The target is a bacterial DUF4258 domain-containing protein.

Target sequence: MPYVLTAHAADAMEKRNIRREWLESVLVAPGRKSPDLVDSSLEHWLRIIPEHDNRVLRVIVNIQANPLRVVTLYFDRTVRGQL

Starting antibody Fv, with heavy chain (HC) and light chain (LC) each numbered sequentially: VH: EVQLQESGPSLVKPSQTLSLTCSVTGDSVTSKAWSWIRKFPGNKLEYMGYISNSGSTNYHPSLKSRISITRDTSKNQYYLQLNSVTTEDTATYYCARGIGSYWGQGTSVTVSS VL: DIVLTQSPATLSVTPGDSVSLSCRASQSVEAILHWYQQKSHESPRLLIKYAFLRNSGIPSRFSGSGSGTDFTLSINSVETEDFGMYFCQQVYGNLATFGGGTKLEIK

Predicted complex (target, then binder):
């Protein structure tokens, strides 16, 4: 499960207090994946995070990069309860 | 290498249906999402909707009652139909891959009597 | 609807100047904001993805920053080919929306 973070993704994790184990749970077992509508090298990987009030963590990943590159991530309130 | 080309009428009468075609080369109409976007006089851009790689559609809520986006996989084309047009639908219409990674050249459509 | 407000409406500069264009969202769009350039008589061109990622073939003088509600497109040392319209677009909400645009013109 090798991956790298962009500087922006690392900053987003710090600013939003996103724990690394939450990110890694999404990368290991995403509940939903969907293609990005702007960049065909990117996907959106989503998972409910039970230890954070069942909020949905959306991770935007470059699946054509080796290792996998995490571009950005955030808790997505628009899909909460709908996963 | 990806190219999109809009075609259709440049003049449509009010209350008629506007029908446009986007011809796609260098990519498959079933491999990506494909959208229609329009630019009004005064440089205002409006996203109209898209058809996904699976064929499902997503439309601007203000257009939902009168818009239809469809495709023909054998011709590698996708289409816009906009019913019951008014002069407020006068715009340059663009087809685009996804929601804007590549754009066609645009086709000017005037709605008038 | 998420409203994107771009400012200024017009920015007059001399080639070689460095400039910043602002886009402000009516609610958080996280980093799901893209920038487009449209020159006279051309189709829009994608410049910046996800607030900060340059699209393929875009010169390094273009950069983007911001997250949440406040976003900036920066052009370091404007060249004559850079004059035109610049639009921001959000795709965070269920409906993608565009800003009203900023015209970058020669002083």
């Amino acid at each position: 499960m090798p991956y790298v973070l962009t500087a922006h993704a690392a900053d987003a994790m710090e600013k939003r207090n996103i724990r690394r184990e939450w990110l890694e749970s999404v990368l290991v077992a995403p509940g939903r994946k969907s293609p990005d509508l702007v960049d065909s090298s990117l996907e959106h990987w989503l998972r409910i995070i039970p230890e954070h009030d069942n909020r949905v963590l959306r991770v935007i990943v470059n699946i054509q990069a080796n290792p996998l590159r995490v571009v950005t991530l955030y808790f997505d309130r628009t899909v909460r309860g709908q996963l | 290498e990806v190219q999109l080309q809009e075609s259709g009428p440049s003049l449509v009468k009010p209350s008629q249906t506007l029908s446009l075609t986007c011809s796609v080369t260098g990519d498959s109409v079933t491999s990506k999402a494909w959208s229609w976007i329009r630019k009004f006089p005064g440089n205002k851009l409006e996203y109209m909707g898209y058809i996904s790689n699976s064929g499902s559609t997503n439309y601007h809520p203000s257009l939902k009652s009168r818009i239809s986006i469809t495709r023909d996989t054998s011709k590698n084309q996708y289409y816009l139909q906009l019913n019951s047009v008014t002069t407020e639908d006068t715009a340059t219409y663009y087809c685009a891959r996804g929601i804007g990674s590549y754009w066609g050249q645009g086709t000017s459509v005037t709605v008038s009597s | 609807d998420i409203v994107l407000t771009q400012s200024p409406a017009t920015l007059s500069v001399t080639p070689g100047d460095s400039v910043s264009l602002s886009c402000r969202a009516s609610q958080s769009v996280e980093a799901i904001l893209h920038w487009y350039q449209q020159k006279s008589h051309e189709s829009p061109r994608l410049l910046i993805k996800y607030a900060f990622l340059r699209n393929s073939g875009i010169p390094s003088r273009f950069s983007g920053s911001g997250s949440g509600t406040d976003f900036t497109l920066s052009i370091n040392s404007v060249e004559t080919e850079d004059f035109g319209m610049y639009f921001c677009q959000q795709v965070y909400g269920n409906l993608a929306t565009f800003g009203g645009g900023t015209k970058l013109e020669i002083k």

Every structure and outcome here comes from prediction rather than measurement.

## Trial 1: LC 33

The starting design has no reliable pose, so LC Leu33 in CDR-L1 has no known contacts. Does changing it to Phe cost us predicted binding? No, it gains binding and becomes the baseline. LC Phe33 makes no consistent target contact, so the benefit may come from supporting the loop.

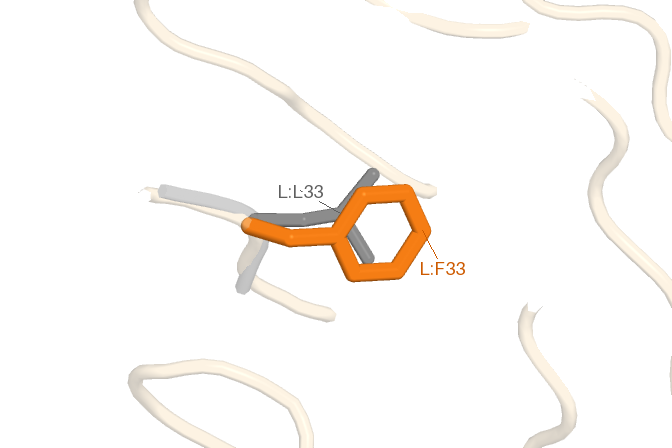
LC Leu33 to Phe, with the old side chain gray and the new orange; target residues, blue in close-ups, are too distant to appear. Here and below, any dashes link polar atoms that lie close in one sampled model; only those that persist from model to model count as bonds in the text.

## Trial 2: HC 99 and LC 29

HC Ile99 in CDR-H3 lies against target Leu37 and Val38, with a backbone-to-backbone hydrogen bond to Leu37. LC Val29 in CDR-L1 has no lasting contact. Do HC Ile99 to Val and LC Val29 to Ile leave predicted affinity intact? No, it drops sharply. No reliable pose remains, and this trial cannot apportion the blame.

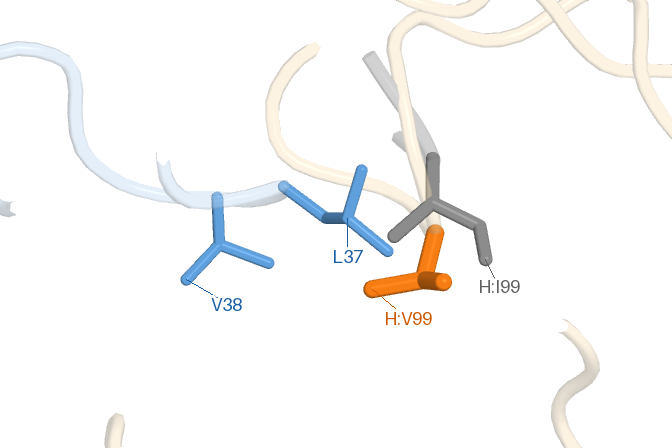
HC Ile99 to Val, beside target Leu37 and Val38.

## Trial 3: HC 99

Would you expect HC Ile99 to Val alone, at that same Leu37–Val38 patch of the target, to destabilise the complex? Yes, it is likely destabilised. The pose is again uncertain, suggesting that isoleucine's extra carbon helps cover this hydrophobic patch. The smaller loss hints that LC Ile29 added to the previous one.

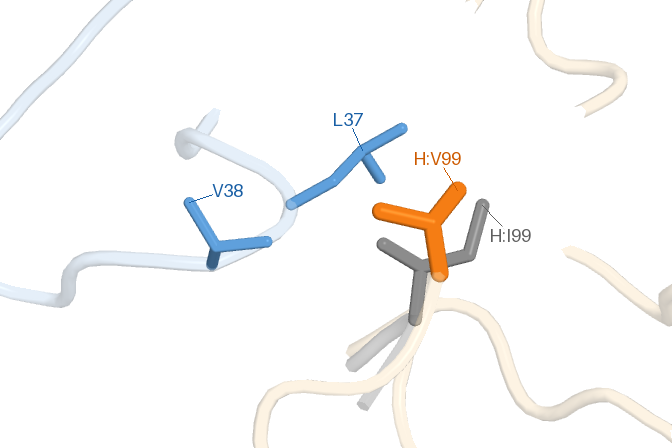
HC Ile99 to Val, with target Leu37 and Val38.

## Trial 4: LC 28 and 53

LC Ser28 in CDR-L1 has no regular partner, while LC Leu53 in CDR-L2 grazes target Val71. Do LC Ser28 to Asp and LC Leu53 to Met cost us modelled binding? No, binding improves, and both join the baseline. LC Asp28 still lacks a partner, and LC Met53 brushes target Asp39 and Val71. Flexible methionine may fit better, but neither edit is tested alone.

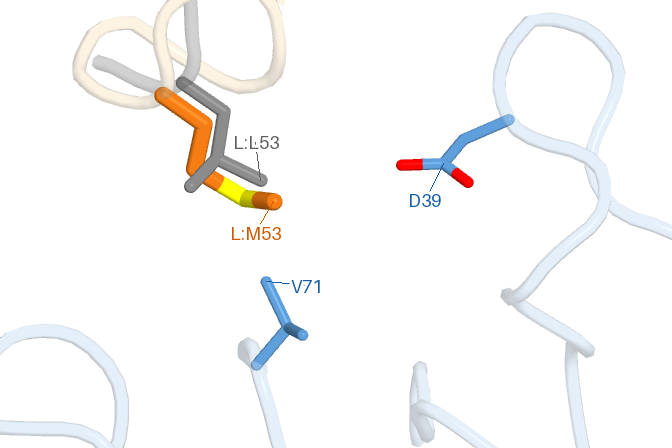
LC Leu53 to Met, near target Asp39 and Val71.

## Trial 5: LC 53

LC Met53 lightly touches target Asp39 and Val71. Does changing it to Arg preserve predicted affinity? No, affinity drops. LC Arg53 leaves Val71 and only skims Asp39, forming no salt bridge, so this spot probably prefers a nonpolar side chain. LC Glu30 also loses its backbone hydrogen bond to target Arg16, although LC Asp28 gains a salt bridge there.

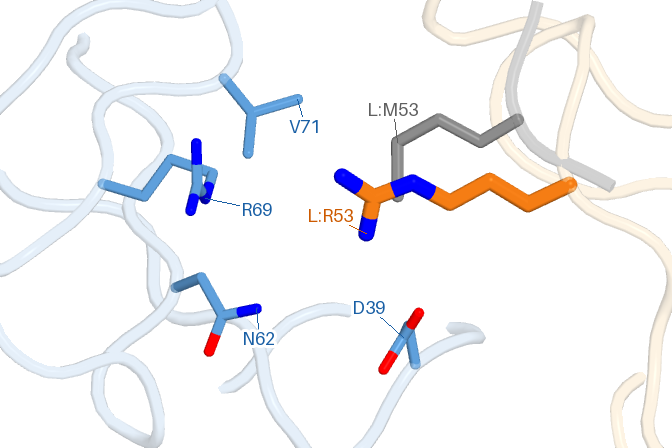
LC Met53 to Arg, among target Asp39, Asn62, Arg69 and Val71.

## Trial 6: LC 31 and 92

LC Ala31 in CDR-L1 rests on target Thr72 and Tyr74, and LC Tyr92 in CDR-L3 on target Thr78. Would you expect LC Ala31 to Lys and LC Tyr92 to Trp to destabilise the complex? Yes, probably severely. The model finds no dependable pose. Both side chains grow, and either could crowd its site.

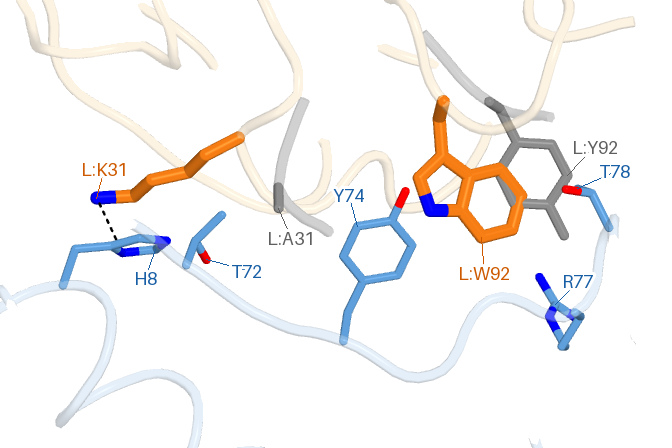
LC Ala31 to Lys and LC Tyr92 to Trp, with target His8, Thr72, Tyr74, Arg77 and Thr78.

## Trial 7: HC 101 and LC 32

HC Ser101 in CDR-H3 meets target Val38, and LC Ile32 in CDR-L1 spans target Ile60 and Tyr74. Do HC Ser101 to Arg and LC Ile32 to Val cost us predicted binding? Yes, a great deal. HC Arg101 keeps Val38, but LC Val32 no longer reaches Ile60, and HC Ile99 loses its hydrogen bond. Thinner hydrophobic packing and a bulky charge beside Val38 are both plausible causes.

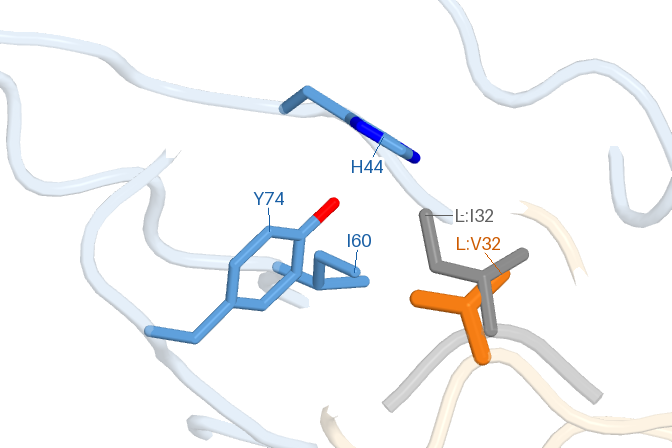
LC Ile32 to Val, facing target His44, Ile60 and Tyr74.

## Trial 8: HC 99 and LC 92

HC Ile99 holds target Leu37 and Val38, and LC Tyr92 leans on target Thr78. Do HC Ile99 to Val and LC Tyr92 to Phe leave computed affinity intact? No, it falls. LC Phe92 retains Thr78, whereas HC Val99 touches only Leu37 and lacks the backbone hydrogen bond. Given trial 3, valine is the likelier cause.

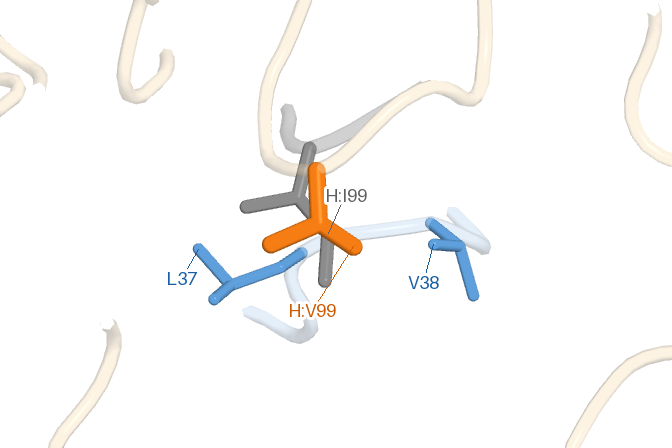
HC Ile99 to Val, next to target Leu37 and Val38.

## Trial 9: HC 101 and LC 28

HC Ser101 touches target Val38, while LC Asp28 has no steady partner. Would you expect HC Ser101 to His and LC Asp28 to Gln to destabilise the complex? Yes, it is likely less stable. HC His101 keeps Val38 and LC Gln28 grazes target Arg16, so contacts explain little. Extra bulk at HC 101 or the lost negative charge near Arg16 might matter.

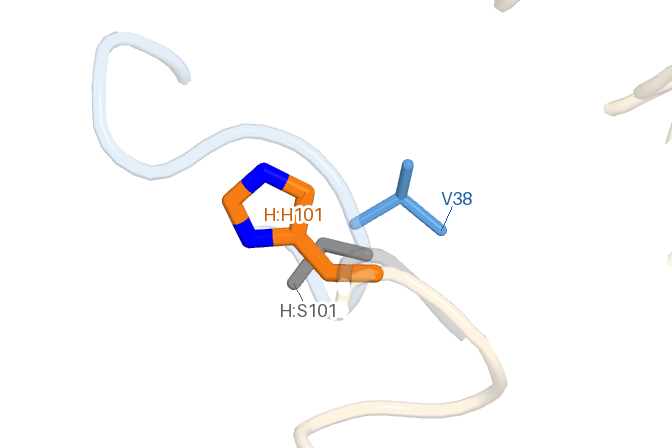
HC Ser101 to His, beside target Val38.

## Trial 10: LC 30

LC Glu30 in CDR-L1 lies on target Tyr74 and hydrogen-bonds through its backbone to target Arg16. Does changing it to Gln cost us predicted binding? No, binding holds about level, and the baseline stays. Similarly shaped LC Gln30 keeps both interactions, suggesting that the charge is dispensable.

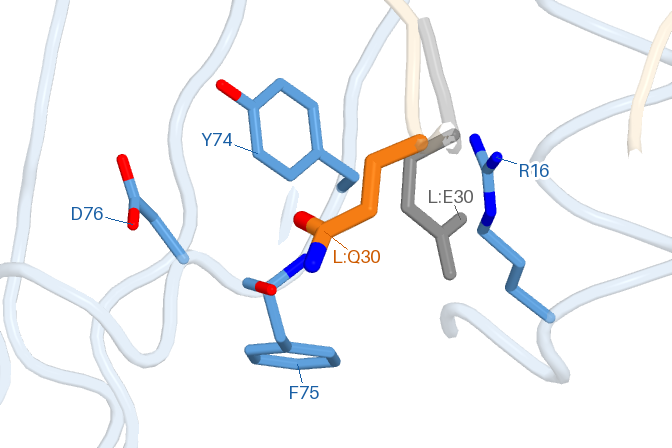
LC Glu30 to Gln, with target Arg16, Tyr74, Phe75 and Asp76.

## Trial 11: HC 100 and LC 52

HC Gly100 in CDR-H3 has no consistent contact, and LC Phe52 in CDR-L2 sits against target His8. Do HC Gly100 to Leu and LC Phe52 to Tyr leave predicted affinity intact? No, it falls steeply. The pose becomes unreliable. The loop may need glycine's compactness and flexibility, or the added hydroxyl may fit poorly.

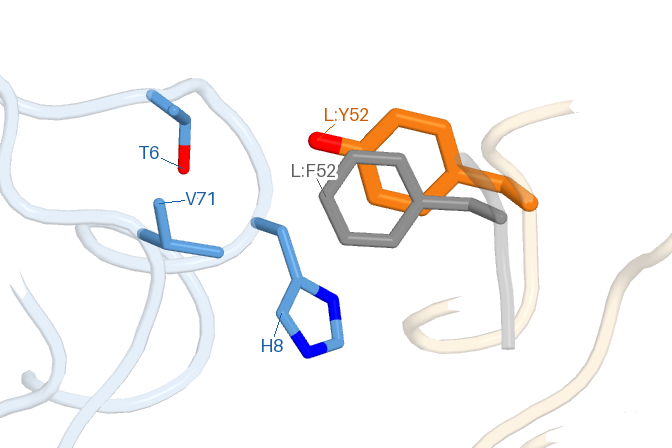
LC Phe52 to Tyr, near target Thr6, His8 and Val71.

## Trial 12: HC 98 and LC 50

HC Gly98 in CDR-H3 skims target Leu37. LC Tyr50 in CDR-L2 hydrogen-bonds to target Asp36 and His44 and packs against Asp36, Leu42, Ile60 and Thr72. Would you expect HC Gly98 to Ala and LC Tyr50 to Pro to destabilise the complex? Yes, the predicted loss is large. No credible pose survives. Proline cannot replace tyrosine's aromatic ring or hydroxyl, a likely explanation, though alanine may contribute.

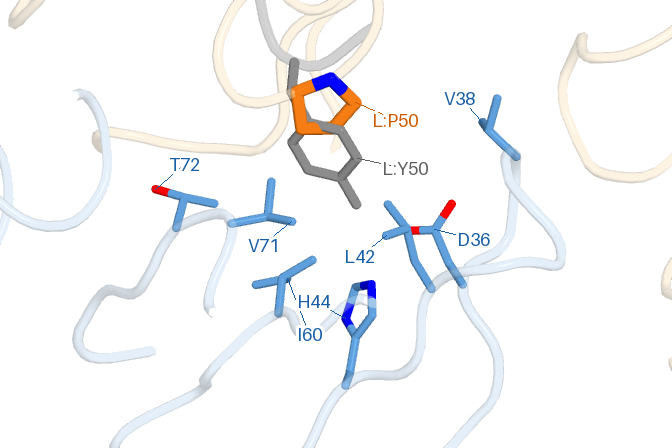
LC Tyr50 to Pro, among target Asp36, Val38, Leu42, His44, Ile60, Val71 and Thr72.

## Trial 13: LC 29 and 95

Neither LC Val29 nor LC Leu95 in CDR-L3 steadily touches the target. Do LC Val29 to Ile and LC Leu95 to Arg cost us modelled binding? No, it is about the same, and neither is adopted here. LC Ile29 brushes target Arg16, and LC Arg95 finds no partner. Gains and losses elsewhere may cancel: LC Tyr92 hydrogen-bonds to target Arg77, for instance, while HC Ile99 leaves target Val38.

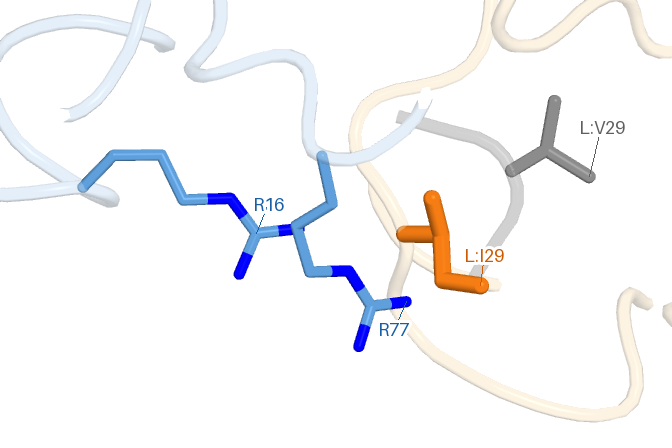
LC Val29 to Ile, near target Arg16 and Arg77.

## Trial 14: LC 28 and 50

LC Asp28 has no regular contact, whereas LC Tyr50 bonds to target Asp36 and His44 amid extensive packing. Do LC Asp28 to Pro and LC Tyr50 to Ser preserve predicted affinity? No, affinity drops. LC Pro28 has no partner, and LC Ser50 merely grazes target Leu42. The pose shifts, and HC Ile99, HC Ser101 and LC Lys49 leave target Val38. Serine is probably too short to stand in for tyrosine.

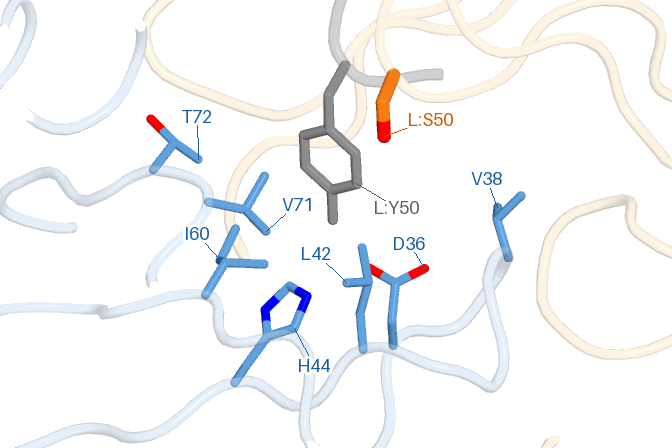
LC Tyr50 to Ser, with target Asp36, Val38, Leu42, His44, Ile60, Val71 and Thr72.

## Trial 15: HC 57 and LC 95

HC Thr57 in CDR-H2 and LC Leu95 both lack stable target contacts. Would you expect HC Thr57 to Leu and LC Leu95 to Arg to destabilise the complex? No, it is likely stabilised, and both enter the baseline. Neither new residue engages the target, while LC Leu46 replaces HC Ile99 against target Val38. The contacts do not explain the gain.

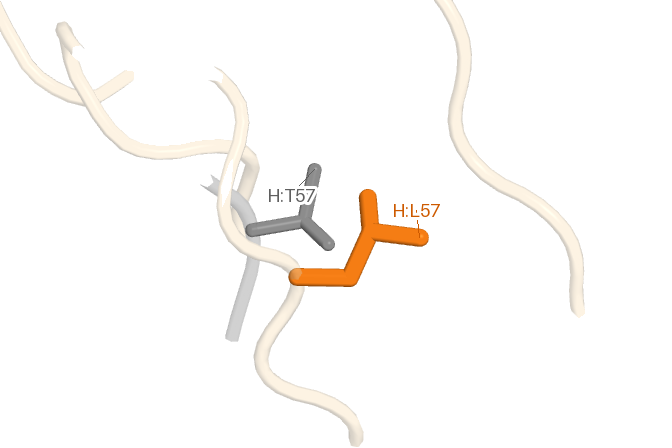
HC Thr57 to Leu, with no target residue close enough to draw.

## Trial 16: LC 96

LC Ala96 in CDR-L3 has no persistent target contact. Does changing it to Ile cost us predicted binding? No, it gains binding and is carried forward. LC Ile96 has no steady contact either, but HC Ile99 regains target Val38. The larger side chain may brace CDR-H3 from within the antibody.

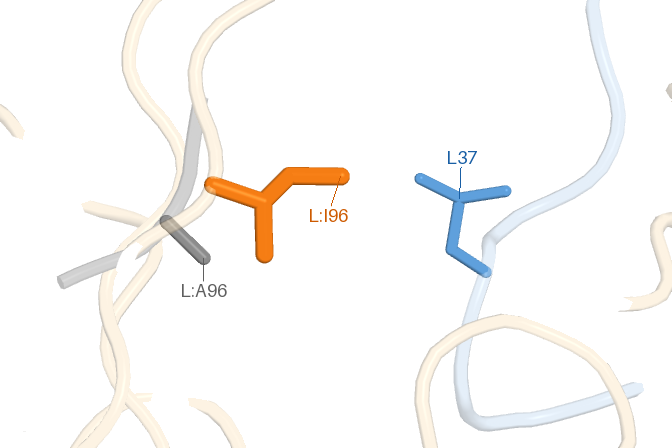
LC Ala96 to Ile, near target Leu37.

## Trial 17: HC 50 and LC 93

HC Tyr50 in CDR-H2 rests on target Leu37, and LC Gly93 in CDR-L3 just reaches target Thr78. Do HC Tyr50 to Arg and LC Gly93 to Tyr leave predicted affinity intact? No, it drops heavily. HC Arg50 keeps Leu37, and LC Tyr93 packs against target Arg77 and Thr78, hydrogen-bonding to Arg77. However, LC Ala31, Phe52 and Tyr92 lose target Tyr74, Val71 and Thr78 respectively. Charge beside Leu37 or bulk in CDR-L3 may upset the fit.

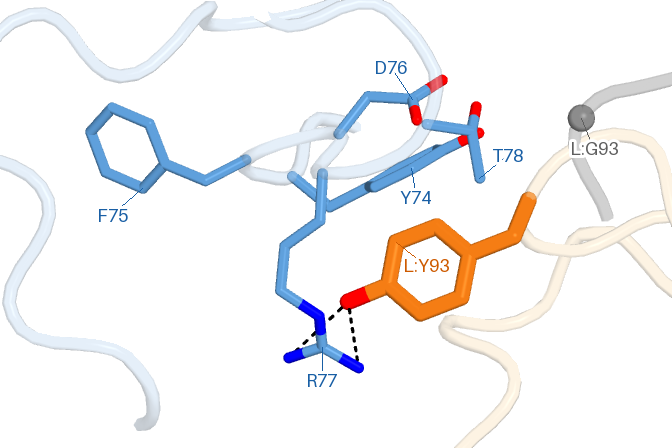
LC Gly93 to Tyr, alongside target Tyr74, Phe75, Asp76, Arg77 and Thr78.

## What does this target want from a binder?

The best design comes from trial 16 and carries HC Leu57 with LC Asp28, Phe33, Met53, Arg95 and Ile96. It is predicted to bind far better than the start, with a confidently modelled interface.

Final sequence: VH: EVQLQESGPSLVKPSQTLSLTCSVTGDSVTSKAWSWIRKFPGNKLEYMGYISNSGSLNYHPSLKSRISITRDTSKNQYYLQLNSVTTEDTATYYCARGIGSYWGQGTSVTVSS VL: DIVLTQSPATLSVTPGDSVSLSCRASQDVEAIFHWYQQKSHESPRLLIKYAFMRNSGIPSRFSGSGSGTDFTLSINSVETEDFGMYFCQQVYGNRITFGGGTKLEIK

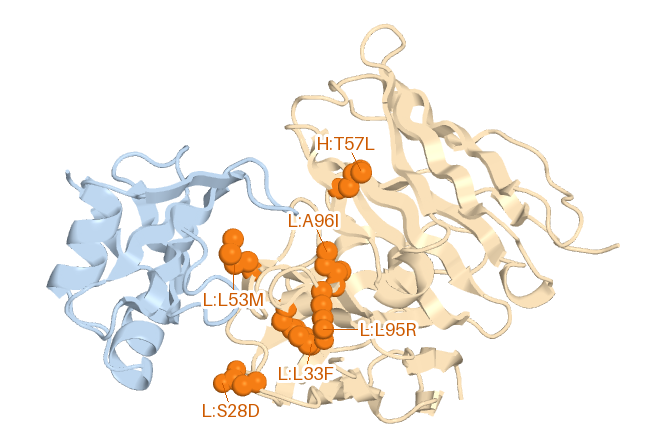
The final complex, with the target pale blue, the binder pale orange and side chains that differ from the start as orange spheres.

The predictions favor hydrophobic cover for target Leu37 and Val38, centred on HC Ile99 and its backbone hydrogen bond. HC Tyr50 helps cover Leu37, while HC Ser101 and LC His34 meet Val38. So does framework residue LC Lys49, which also forms a salt bridge with target Asp39.

They also favor tyrosine at LC 50, hydrogen-bonding to target Asp36 and His44 while packing against Leu42 and Ile60. Target Tyr74 is covered by LC 30 (Glu or Gln), small LC Ala31 and hydrophobic LC Ile32, which also reaches target Ile60. Nonpolar LC Phe52 and Met53 cover target Val71, with the former also meeting His8, and aromatic LC Tyr92 rests on target Thr78.

The predictions argue against valine at HC 99 and arginine at LC 53. Less certainly, because those edits come in pairs, they disfavor shrinking LC Tyr50 or Ile32 and enlarging the glycines and other small residues at the interface. Extra contacts alone promise little: most retained edits make no steady target contact and may instead help shape the loops that do.